# Fitting a nanobody to the SafC usher

How does a binder grip a surface where oily side chains sit right beside charged ones? That is the problem posed by this site on SafC, a pilin outer membrane usher protein from Enterobacteriaceae. Covering its leucines and aromatic rings releases water favorably, but stripping water from the neighboring aspartates is costly unless they find new polar partners.

Every structure and outcome here is a computational prediction, and none comes from an assay.

The target sequence: MRVVPTEGAVVEAKFHTRIGARALMTLKREDGSAIPFGAQVIVNGQDGSADLVDTDSQVYLTGLADKGELTVKWGAQQCRVNYHLPAHKGIASLYQMSGLCR

The starting nanobody: EVQLLESGGGEVQPGGSLRLSCAASGFTVSDSTMSWYRQAPGKQREWVSTIKPDGNTYYAESVKGRFTISRDNAKNTLYLQMSSLRAEDTAVYYCAKSLNPFGFLSFRNGSGYWGQGTLVTVKP

A model of the two together, with the target as the first chain:
């Protein structure tokens, strides 16, 4: 029997570039309640893992089309955001915007 | 080169405890947003906990009150202390470093450094 020792866990570095806009989006519910840190944000129609809501109900999203729909989930709750980016400028490094999650 | 080395996984009875470790090199843990994720068989990877450079900690609702994220800056090591373990906690646990220069959670596009994981099995 051959046994090859392993030095431990291997680091997996994943780099993935998406074409599309980058945004820092602040999410709010209609009732004014905050969406908690760690809520999942899925960009509908795209593959991959969900991004996560950070402090102050902000989520950093990349690869966004000019308009689209997000699904936001936490616990047994979910809501949806329909968003539109401002007119394209070409040189903006990051859109800052709000999203109403219903 | 960034390296993350998870350890401390194993089998445990319900109600038991484990401490996971993530030894890091190539960067300073205390300067980074560091997270634990887990993936159960057949499920998507799910966020467990985060510690920010300022020391503030955050937990998924399913683990709040049972798990504690911490770090030892002298050893450049991230920890996850798990207690009151349940069958649904069975998963491969991953240490992760955010690649985002602003420190936001940003893993959807595959951007980040991940260890290979350590298996935690909570016997039914």
């Amino acid at each position: 029997m051959r046994v090859v020792p392993t030095e431990g866990a291997v680091v997996e570095a994943k780099f993935h570039t998406r074409i599309g806009a980058r945004a820092l989006m602040t999410l709010k519910r209609e009732d004014g309640s905050a969406i908690p840190f760690g809520a999942q944000v899925i960009v509908n129609g795209q593959d991959g893992s969900a991004d996560l809501v950070d402090t102050d109900s902000q989520v950093y999203l990349t690869g966004l089309a000019d308009k689209g729909e997000l699904t936001v989930k936490w616990g047994a709750q979910q809501c949806r955001v329909n968003y539109h980016l401002p007119a394209h400028k070409g040189i903006a490094s990051l859109y800052q915007m709000s999203g109403l999650c219903r | 080169e960034v390296q993350l080395l998870e350890s401390g996984g194993g089998e445990v009875q319900p109600g038991g405890s484990l401490r996971l470790s993530c030894a890091a090199s190539g960067f300073t843990v205390s300067d980074s947003t560091m997270s634990w994720y887990r993936q159960a068989p057949g499920k998507q990877r799910e966020w467990v906990s985060t510690i920010k450079p300022d020391g503030n900690t955050y937990y998924a609702e399913s683990v709040k009150g049972r798990f504690t994220i911490s770090r030892d800056n002298a050893k450049n090591t991230l920890y996850l202390q798990m207690s009151s373990l349940r069958a649904e906690d069975t998963a491969v646990y991953y240490c992760a470093k955010s690649l985002n220069p602003f420190g936001f959670l940003s893993f959807r596009n595959g951007s980040g450094y991940w260890g290979q994981g350590t298996l935690v099995t909570v016997k039914p």

Residues are numbered sequentially along each chain, without an antibody numbering scheme. Each trial makes substitutions in the baseline, the best binder so far.

## CDR2 and the acidic patch facing CDR3

Trial 1. Is Lys52Glu, in the binder's CDR2 loop, a good idea or a bad one for binding?

Result: A bad one; predicted binding drops sharply. Lys52 rests against target Phe37 and forms a salt bridge with target Asp54, whereas the variant cannot be placed reliably on the target. Glutamate probably turns that attraction into repulsion.

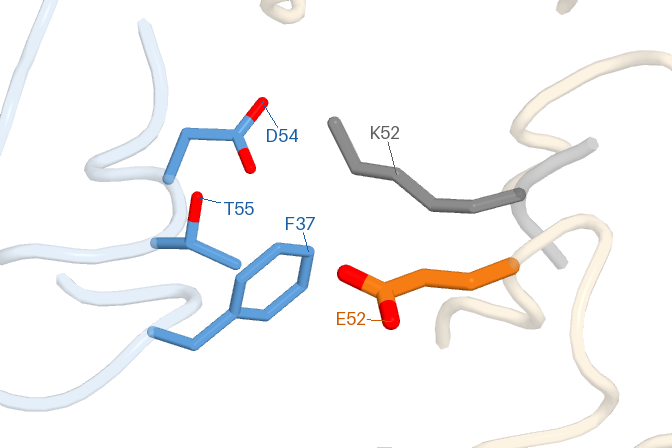
Lys52Glu is shown with the old side chain gray, the new one orange, and target Phe37, Asp54 and Thr55 blue. The close-ups each come from a single predicted structure, whose polar contacts are dashed; a bond that most other predictions lack is treated as absent in the text.

Trial 2. Should a variant with Lys52His, Tyr58Met and Arg108His bind worse than the baseline?

Result: Yes, it is predicted to bind far worse, and no dependable complex emerges. In the baseline, Lys52 supplies its salt bridge, Tyr58 covers target Phe37 and Thr55, and Arg108 in CDR3 pairs with target Asp51. Histidine is short and mostly neutral, so it may replace neither charge, but we cannot divide the blame among three substitutions.

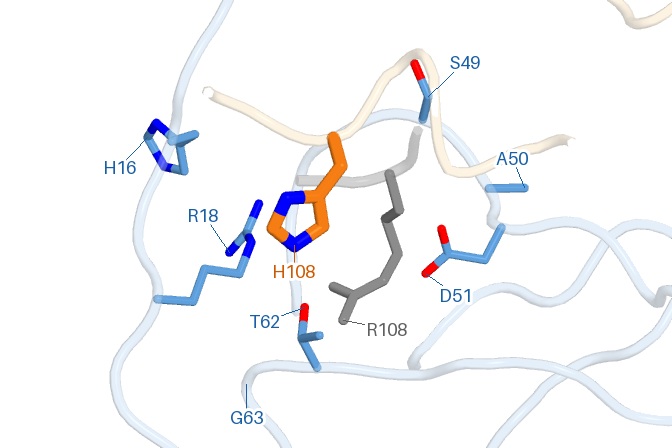
Arg108His is overlaid on the baseline's pose, near target Arg18, Ser49 and Asp51.

Trial 3. Is it true that Arg108Thr leaves binding unaffected?

Result: Yes, predicted binding is essentially unchanged. Arginine's salt bridge to target Asp51 and hydrogen bond to target Gln46 disappear. The binder shifts, and threonine settles against target Ser49 while bonding backbone to backbone with target Ala50. That bond, along with removing a positive charge from beside target Arg18, may offset the losses.

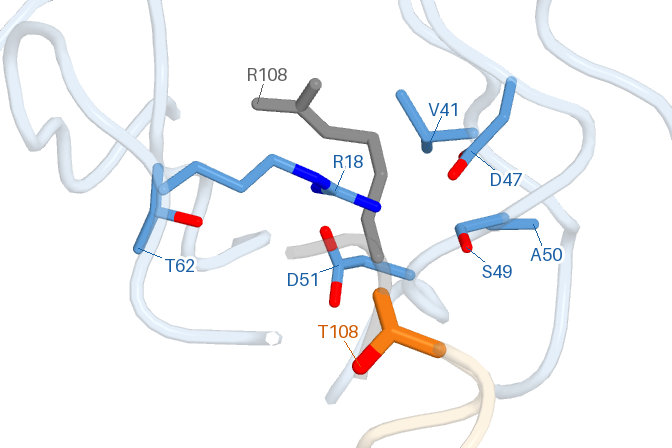
Arg108Thr appears with target Arg18, Ser49, Ala50 and Asp51.

Trial 4. Do Tyr58Trp, Arg108Ser and Ser111Tyr together help or hurt?

Result: Neither, really; computed binding holds steady. The binder's Trp58 still covers target Phe37 and Thr55, and its Ser108 trades arginine's network for a hydrogen bond to target Asp51. Its Tyr111 reaches target Phe15, where serine only grazes target Lys14 and His16. Gains and losses may cancel.

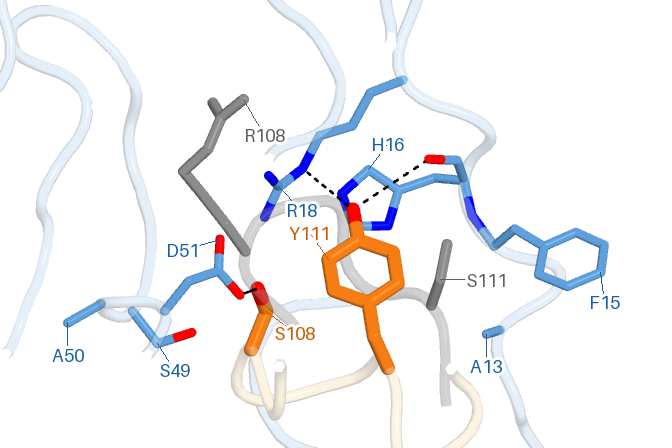
Arg108Ser and Ser111Tyr are drawn with target Phe15, His16, Arg18 and Asp51.

Trial 5. Should we expect Tyr58Ile to weaken binding?

Result: Yes, the predicted loss is large. Tyrosine lies against target Phe37 and Thr55, while the isoleucine variant finds no convincing placement. Isoleucine branches close to the backbone, which may make it an awkward shape here. The starting design remains our baseline.

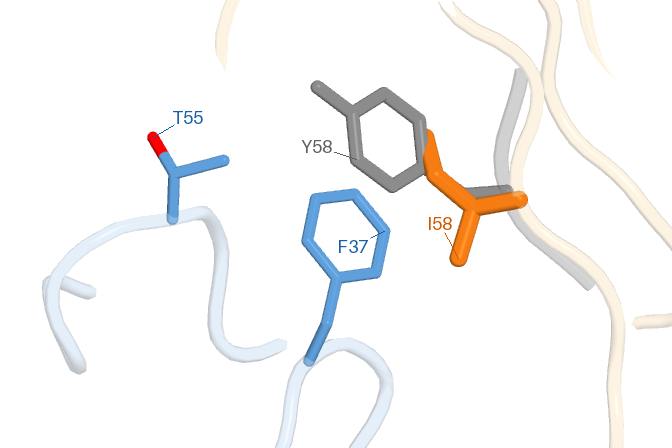
Tyr58Ile is shown beside target Phe37 and Thr55.

## CDR3 along the target's strands

Trial 6. Does Phe107Leu leave binding where it is?

Result: No, predicted binding rises, and this variant becomes the baseline. Phenylalanine offers only a backbone hydrogen bond to target Asp51. Leucine nestles against target Ala50 and Leu52 and pairs its backbone with that of Ala50. As the binder shifts, its Leu105 exchanges a backbone bond to target Asp54 for one to the backbone of target Leu52. The smaller side chain seems to let CDR3 lie more snugly along the strand.

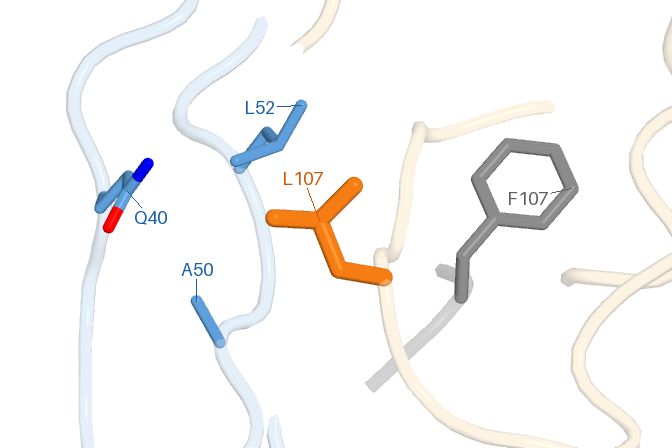
Phe107Leu is shown near target Gln40, Ala50 and Leu52, with the old binder laid onto the new pose.

Trial 7. Is combining Thr50Asp, Ser106Asp and Arg108Ser a good move or a bad one?

Result: A bad one; modelled binding falls steeply, with no reliable pose. In the baseline, Thr50 touches target Phe37, Ser106 hydrogen-bonds to target Asp51, and Arg108 now pairs with target Asp47 and Asp51. Adding two carboxylates and removing a positive charge plausibly sets the binder against this acidic surface.

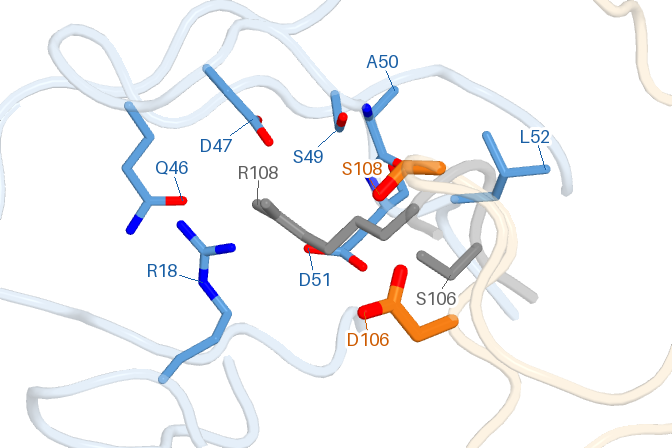
Arg108Ser and Ser106Asp are overlaid on the baseline's pose, near target Asp47, Ser49 and Asp51.

Trial 8. Should the Phe104Leu variant bind less well than the baseline?

Result: Yes, it is predicted to bind worse. The ring spreads across target Leu24, Asp54, Gln58, Val59 and Tyr60, and of these leucine keeps only Asp54 and Tyr60. This patch apparently rewards a broad, flat side chain.

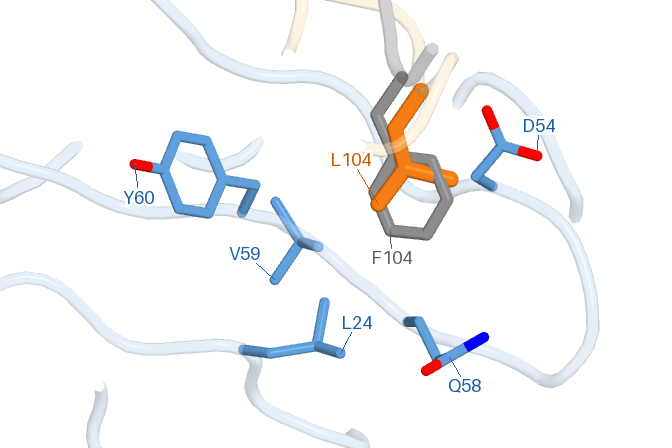
Phe104Leu appears among target Leu24, Asp54, Gln58, Val59 and Tyr60.

Trial 9. Is it true that Leu107Ala makes no difference?

Result: No, predicted binding drops. Alanine keeps the backbone bond to target Ala50 but loses the packing against target Ala50 and Leu52. The binder's Leu105 also loses its backbone pairing with target Leu52. Being smaller than phenylalanine is evidently not enough, and leucine's bulk may help align the loop.

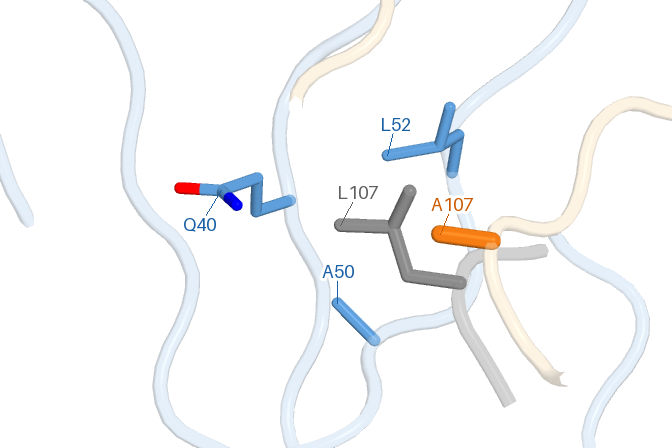
Leu107Ala is drawn with target Gln40, Ala50 and Leu52.

Trial 10. Are Tyr58Phe, Asn100Leu and Gly112Leu together good or bad for binding?

Result: Good; predicted affinity rises, and all three enter the baseline. The contacts do little to explain why. Binder position 58 still meets target Phe37 and Thr55, position 100 still meets target Tyr60, and position 112 has no lasting contact before or after. Leucine may suit the ring of target Tyr60 better than polar asparagine does, but this trial cannot single it out.

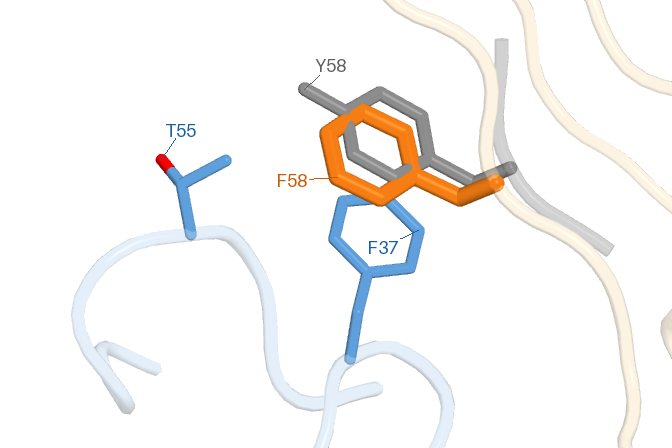
Tyr58Phe is shown beside target Phe37 and Thr55.

Trial 11. Would Arg108Gly bind worse than this baseline?

Result: Yes, computed binding weakens. Arginine pairs with target Asp47 and Asp51 and hydrogen-bonds to target Gln46, while glycine merely brushes target Ser49 and Ala50 in a shifted pose. Since threonine is tolerated in the starting design, lost charge may be only part of the cause. Glycine's flexibility could also loosen the loop.

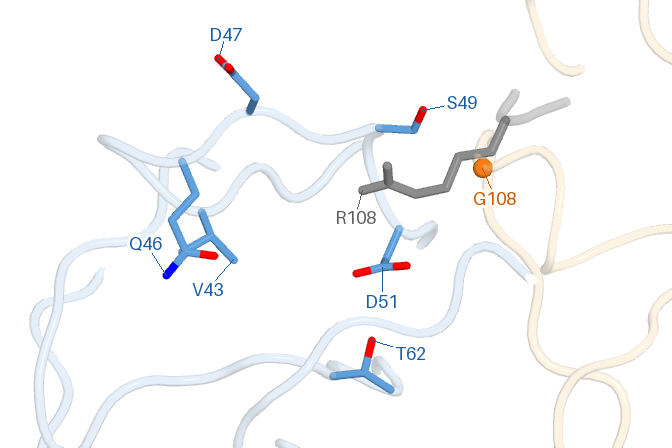
Arg108Gly appears with target Gln46, Asp47, Ser49 and Asp51.

Trial 12. Is binding indifferent to Leu105Trp?

Result: No, predicted binding falls a long way. Leucine sits against target Phe37 and Leu52. Tryptophan keeps those contacts and the backbone pairing, reaches target Gly38, and hydrogen-bonds to target Asp54. These added contacts do not explain the loss, though fitting in so large a ring may cause strain.

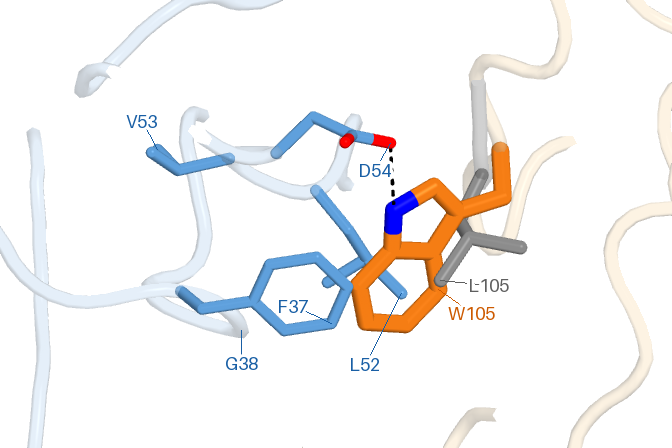
Leu105Trp is drawn among target Phe37, Gly38, Leu52 and Asp54.

Trial 13. What about Leu105Tyr: good idea or bad?

Result: Bad, with a large predicted loss. Tyrosine retains the packing and backbone bond with target Leu52 but gives up target Phe37. Taken together, the two aromatic replacements suggest a space better shaped for a compact aliphatic side chain.

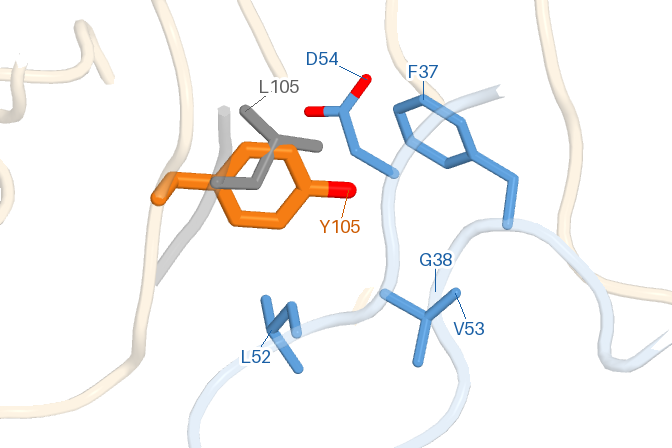
Leu105Tyr is shown with target Phe37, Gly38, Leu52 and Asp54.

Trial 14. Should Arg108His, on its own, weaken binding?

Result: No, predicted binding is about the same, and the baseline keeps arginine. The salt bridges to target Asp47 and Asp51 go, but the binder shifts and histidine hydrogen-bonds to target Arg18 and the backbone of target Ser49. Other polar contacts can apparently stand in for the charge.

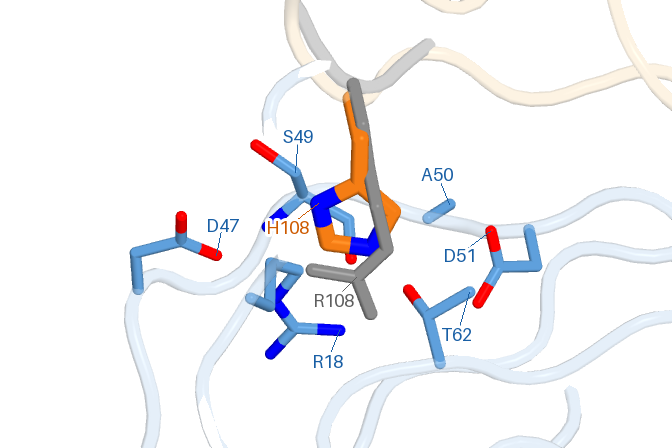
Arg108His appears near target Arg18, Ser49 and Asp51, with the old binder laid onto the new pose.

## The target's aromatic patches and the interface rim

Trial 15. Is it true that Pro101Arg, in CDR3, leaves binding unaffected?

Result: No, modelled binding drops sharply. Proline leans on target Tyr60, whereas arginine finds no stable partner. The pose moves, and the binder's Phe104 loses touch with target Gln58. Proline probably contributes both a nonpolar surface and a constraint on the loop's shape.

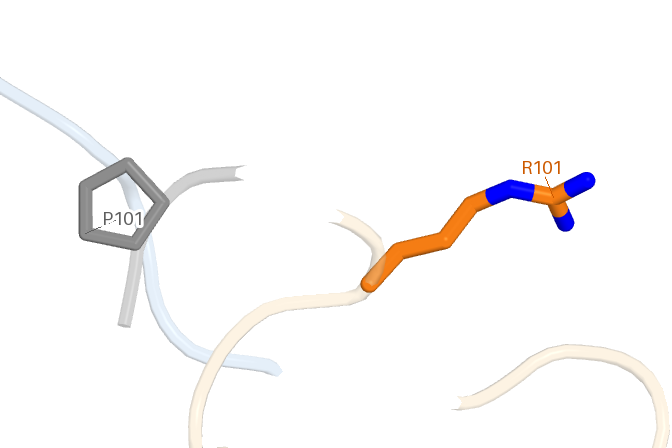
Pro101Arg is shown with the old binder laid onto the new pose and no target residue near enough to draw.

Trial 16. Do Thr50Asp, Ser106Lys and Arg108Asn together help or hurt?

Result: They hurt predicted binding badly, leaving no trustworthy pose. The replaced residues supply packing against target Phe37 and polar bonds to target Asp47 and Asp51. Thr50Asp also occurs in trial 7, so burying a carboxylate beside a ring is a reasonable suspect. However, both trials also replace the binder's Ser106 and Arg108, so the cause stays open.

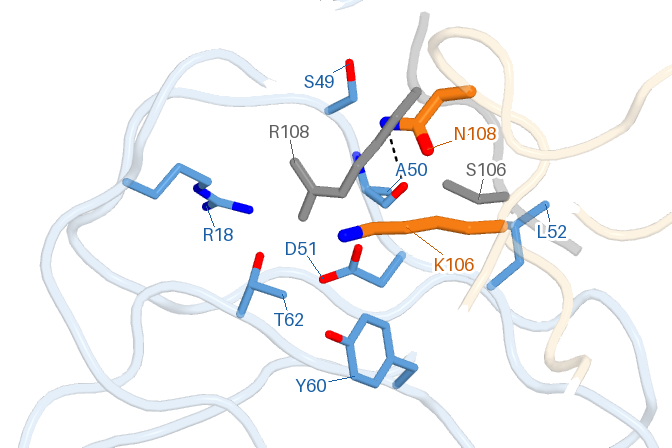
Arg108Asn and Ser106Lys are drawn with target Arg18, Ser49, Asp51 and Tyr60.

Trial 17. Should Tyr113Arg, at the end of CDR3, bind worse than the baseline?

Result: No, it is expected to bind better, and it is carried forward. Although the tyrosine touches target Ala13 and Phe15 in the starting design, neither it nor arginine holds a steady contact here. Long-range attraction to the acidic site is possible, but direct contacts do not account for the gain.

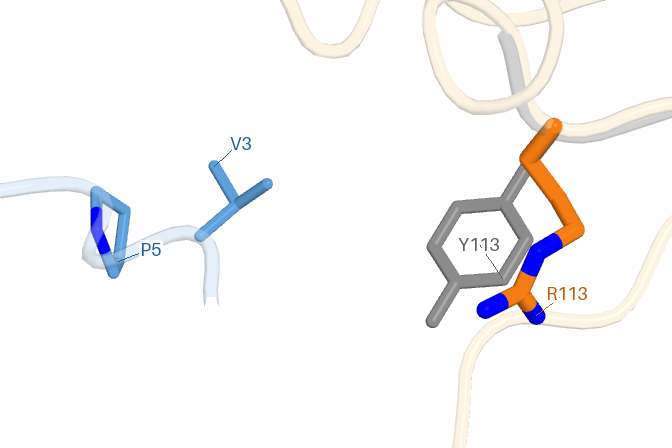
Tyr113Arg appears with target Val3 and Pro5.

Trial 18. Back in CDR2, does Phe58Leu leave binding as it is?

Result: Yes, the prediction is essentially unchanged, and phenylalanine stays. Leucine loses contact with target Thr55 but keeps target Phe37. An aromatic ring thus seems optional, which fits a shape problem for isoleucine in trial 5, although the baselines differ.

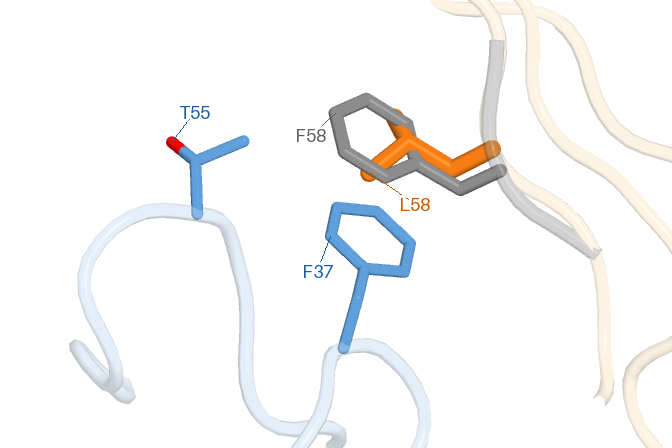
Phe58Leu is shown beside target Phe37 and Thr55.

Trial 19. Is Phe58Tyr good or bad for binding?

Result: Neither; predicted binding holds steady, and the baseline stands. Both rings cover target Phe37 and Thr55, so the hydroxyl appears to matter little. The gain in trial 10 therefore more likely comes from Asn100Leu, Gly112Leu or both.

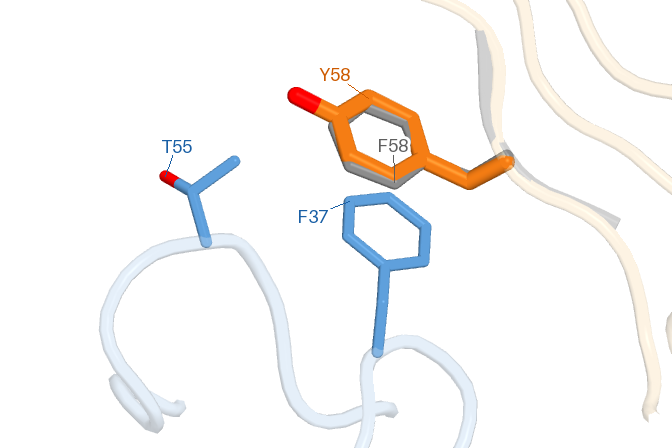
Phe58Tyr is drawn with target Phe37 and Thr55.

## The whole interface

The best design comes from trial 17 and carries Tyr58Phe, Asn100Leu, Phe107Leu, Gly112Leu and Tyr113Arg. It is predicted to bind far better than the starting nanobody, and its interface is modelled with confidence.

Its sequence: EVQLLESGGGEVQPGGSLRLSCAASGFTVSDSTMSWYRQAPGKQREWVSTIKPDGNTFYAESVKGRFTISRDNAKNTLYLQMSSLRAEDTAVYYCAKSLLPFGFLSLRNGSLRWGQGTLVTVKP

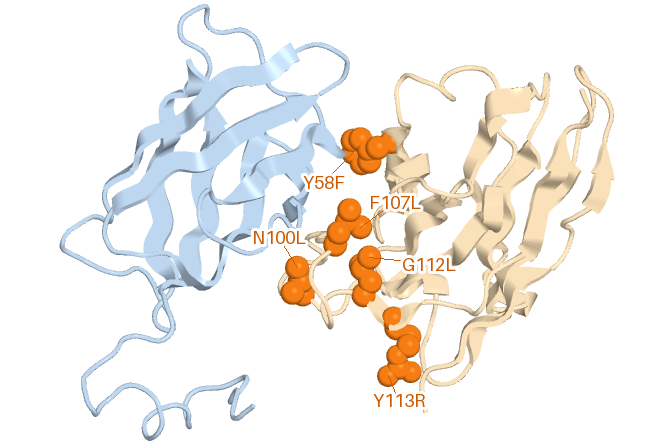
The final complex shows the target in pale blue and the binder in pale orange, with side chains that differ from the start as orange spheres.

So what does SafC want from a binder? The predictions favor closely fitted nonpolar cover for target Phe37 and Leu52, supplied by the binder's Thr50, Phe58 and Leu105 along with its framework Tyr37 and Trp47, which go untested. Leucine is preferred at binder position 105, while position 58 accepts phenylalanine, tyrosine or leucine. Around target Tyr60, they favor the binder's broad Phe104 and rigid Pro101, with Leu100 alongside.

Along the target's strand, the models favor backbone pairing through the binder's Leu105 and Leu107. Leucine outperforms both phenylalanine and alanine at 107, though only its backbone bond persists in the final model. The target's aspartates are met by the binder's positive Lys52, small polar Ser106 and Arg108, which other polar residues can replace. Arginine is also favored at binder position 113, without a steady contact.

The predictions argue against glutamate at binder position 52, isoleucine at 58, arginine at 101, leucine at 104, bulky aromatics at 105, glycine at 108, and the tested combinations that alter 50, 106 and 108 together. On this surface, fit appears to matter more than simply adding contacts.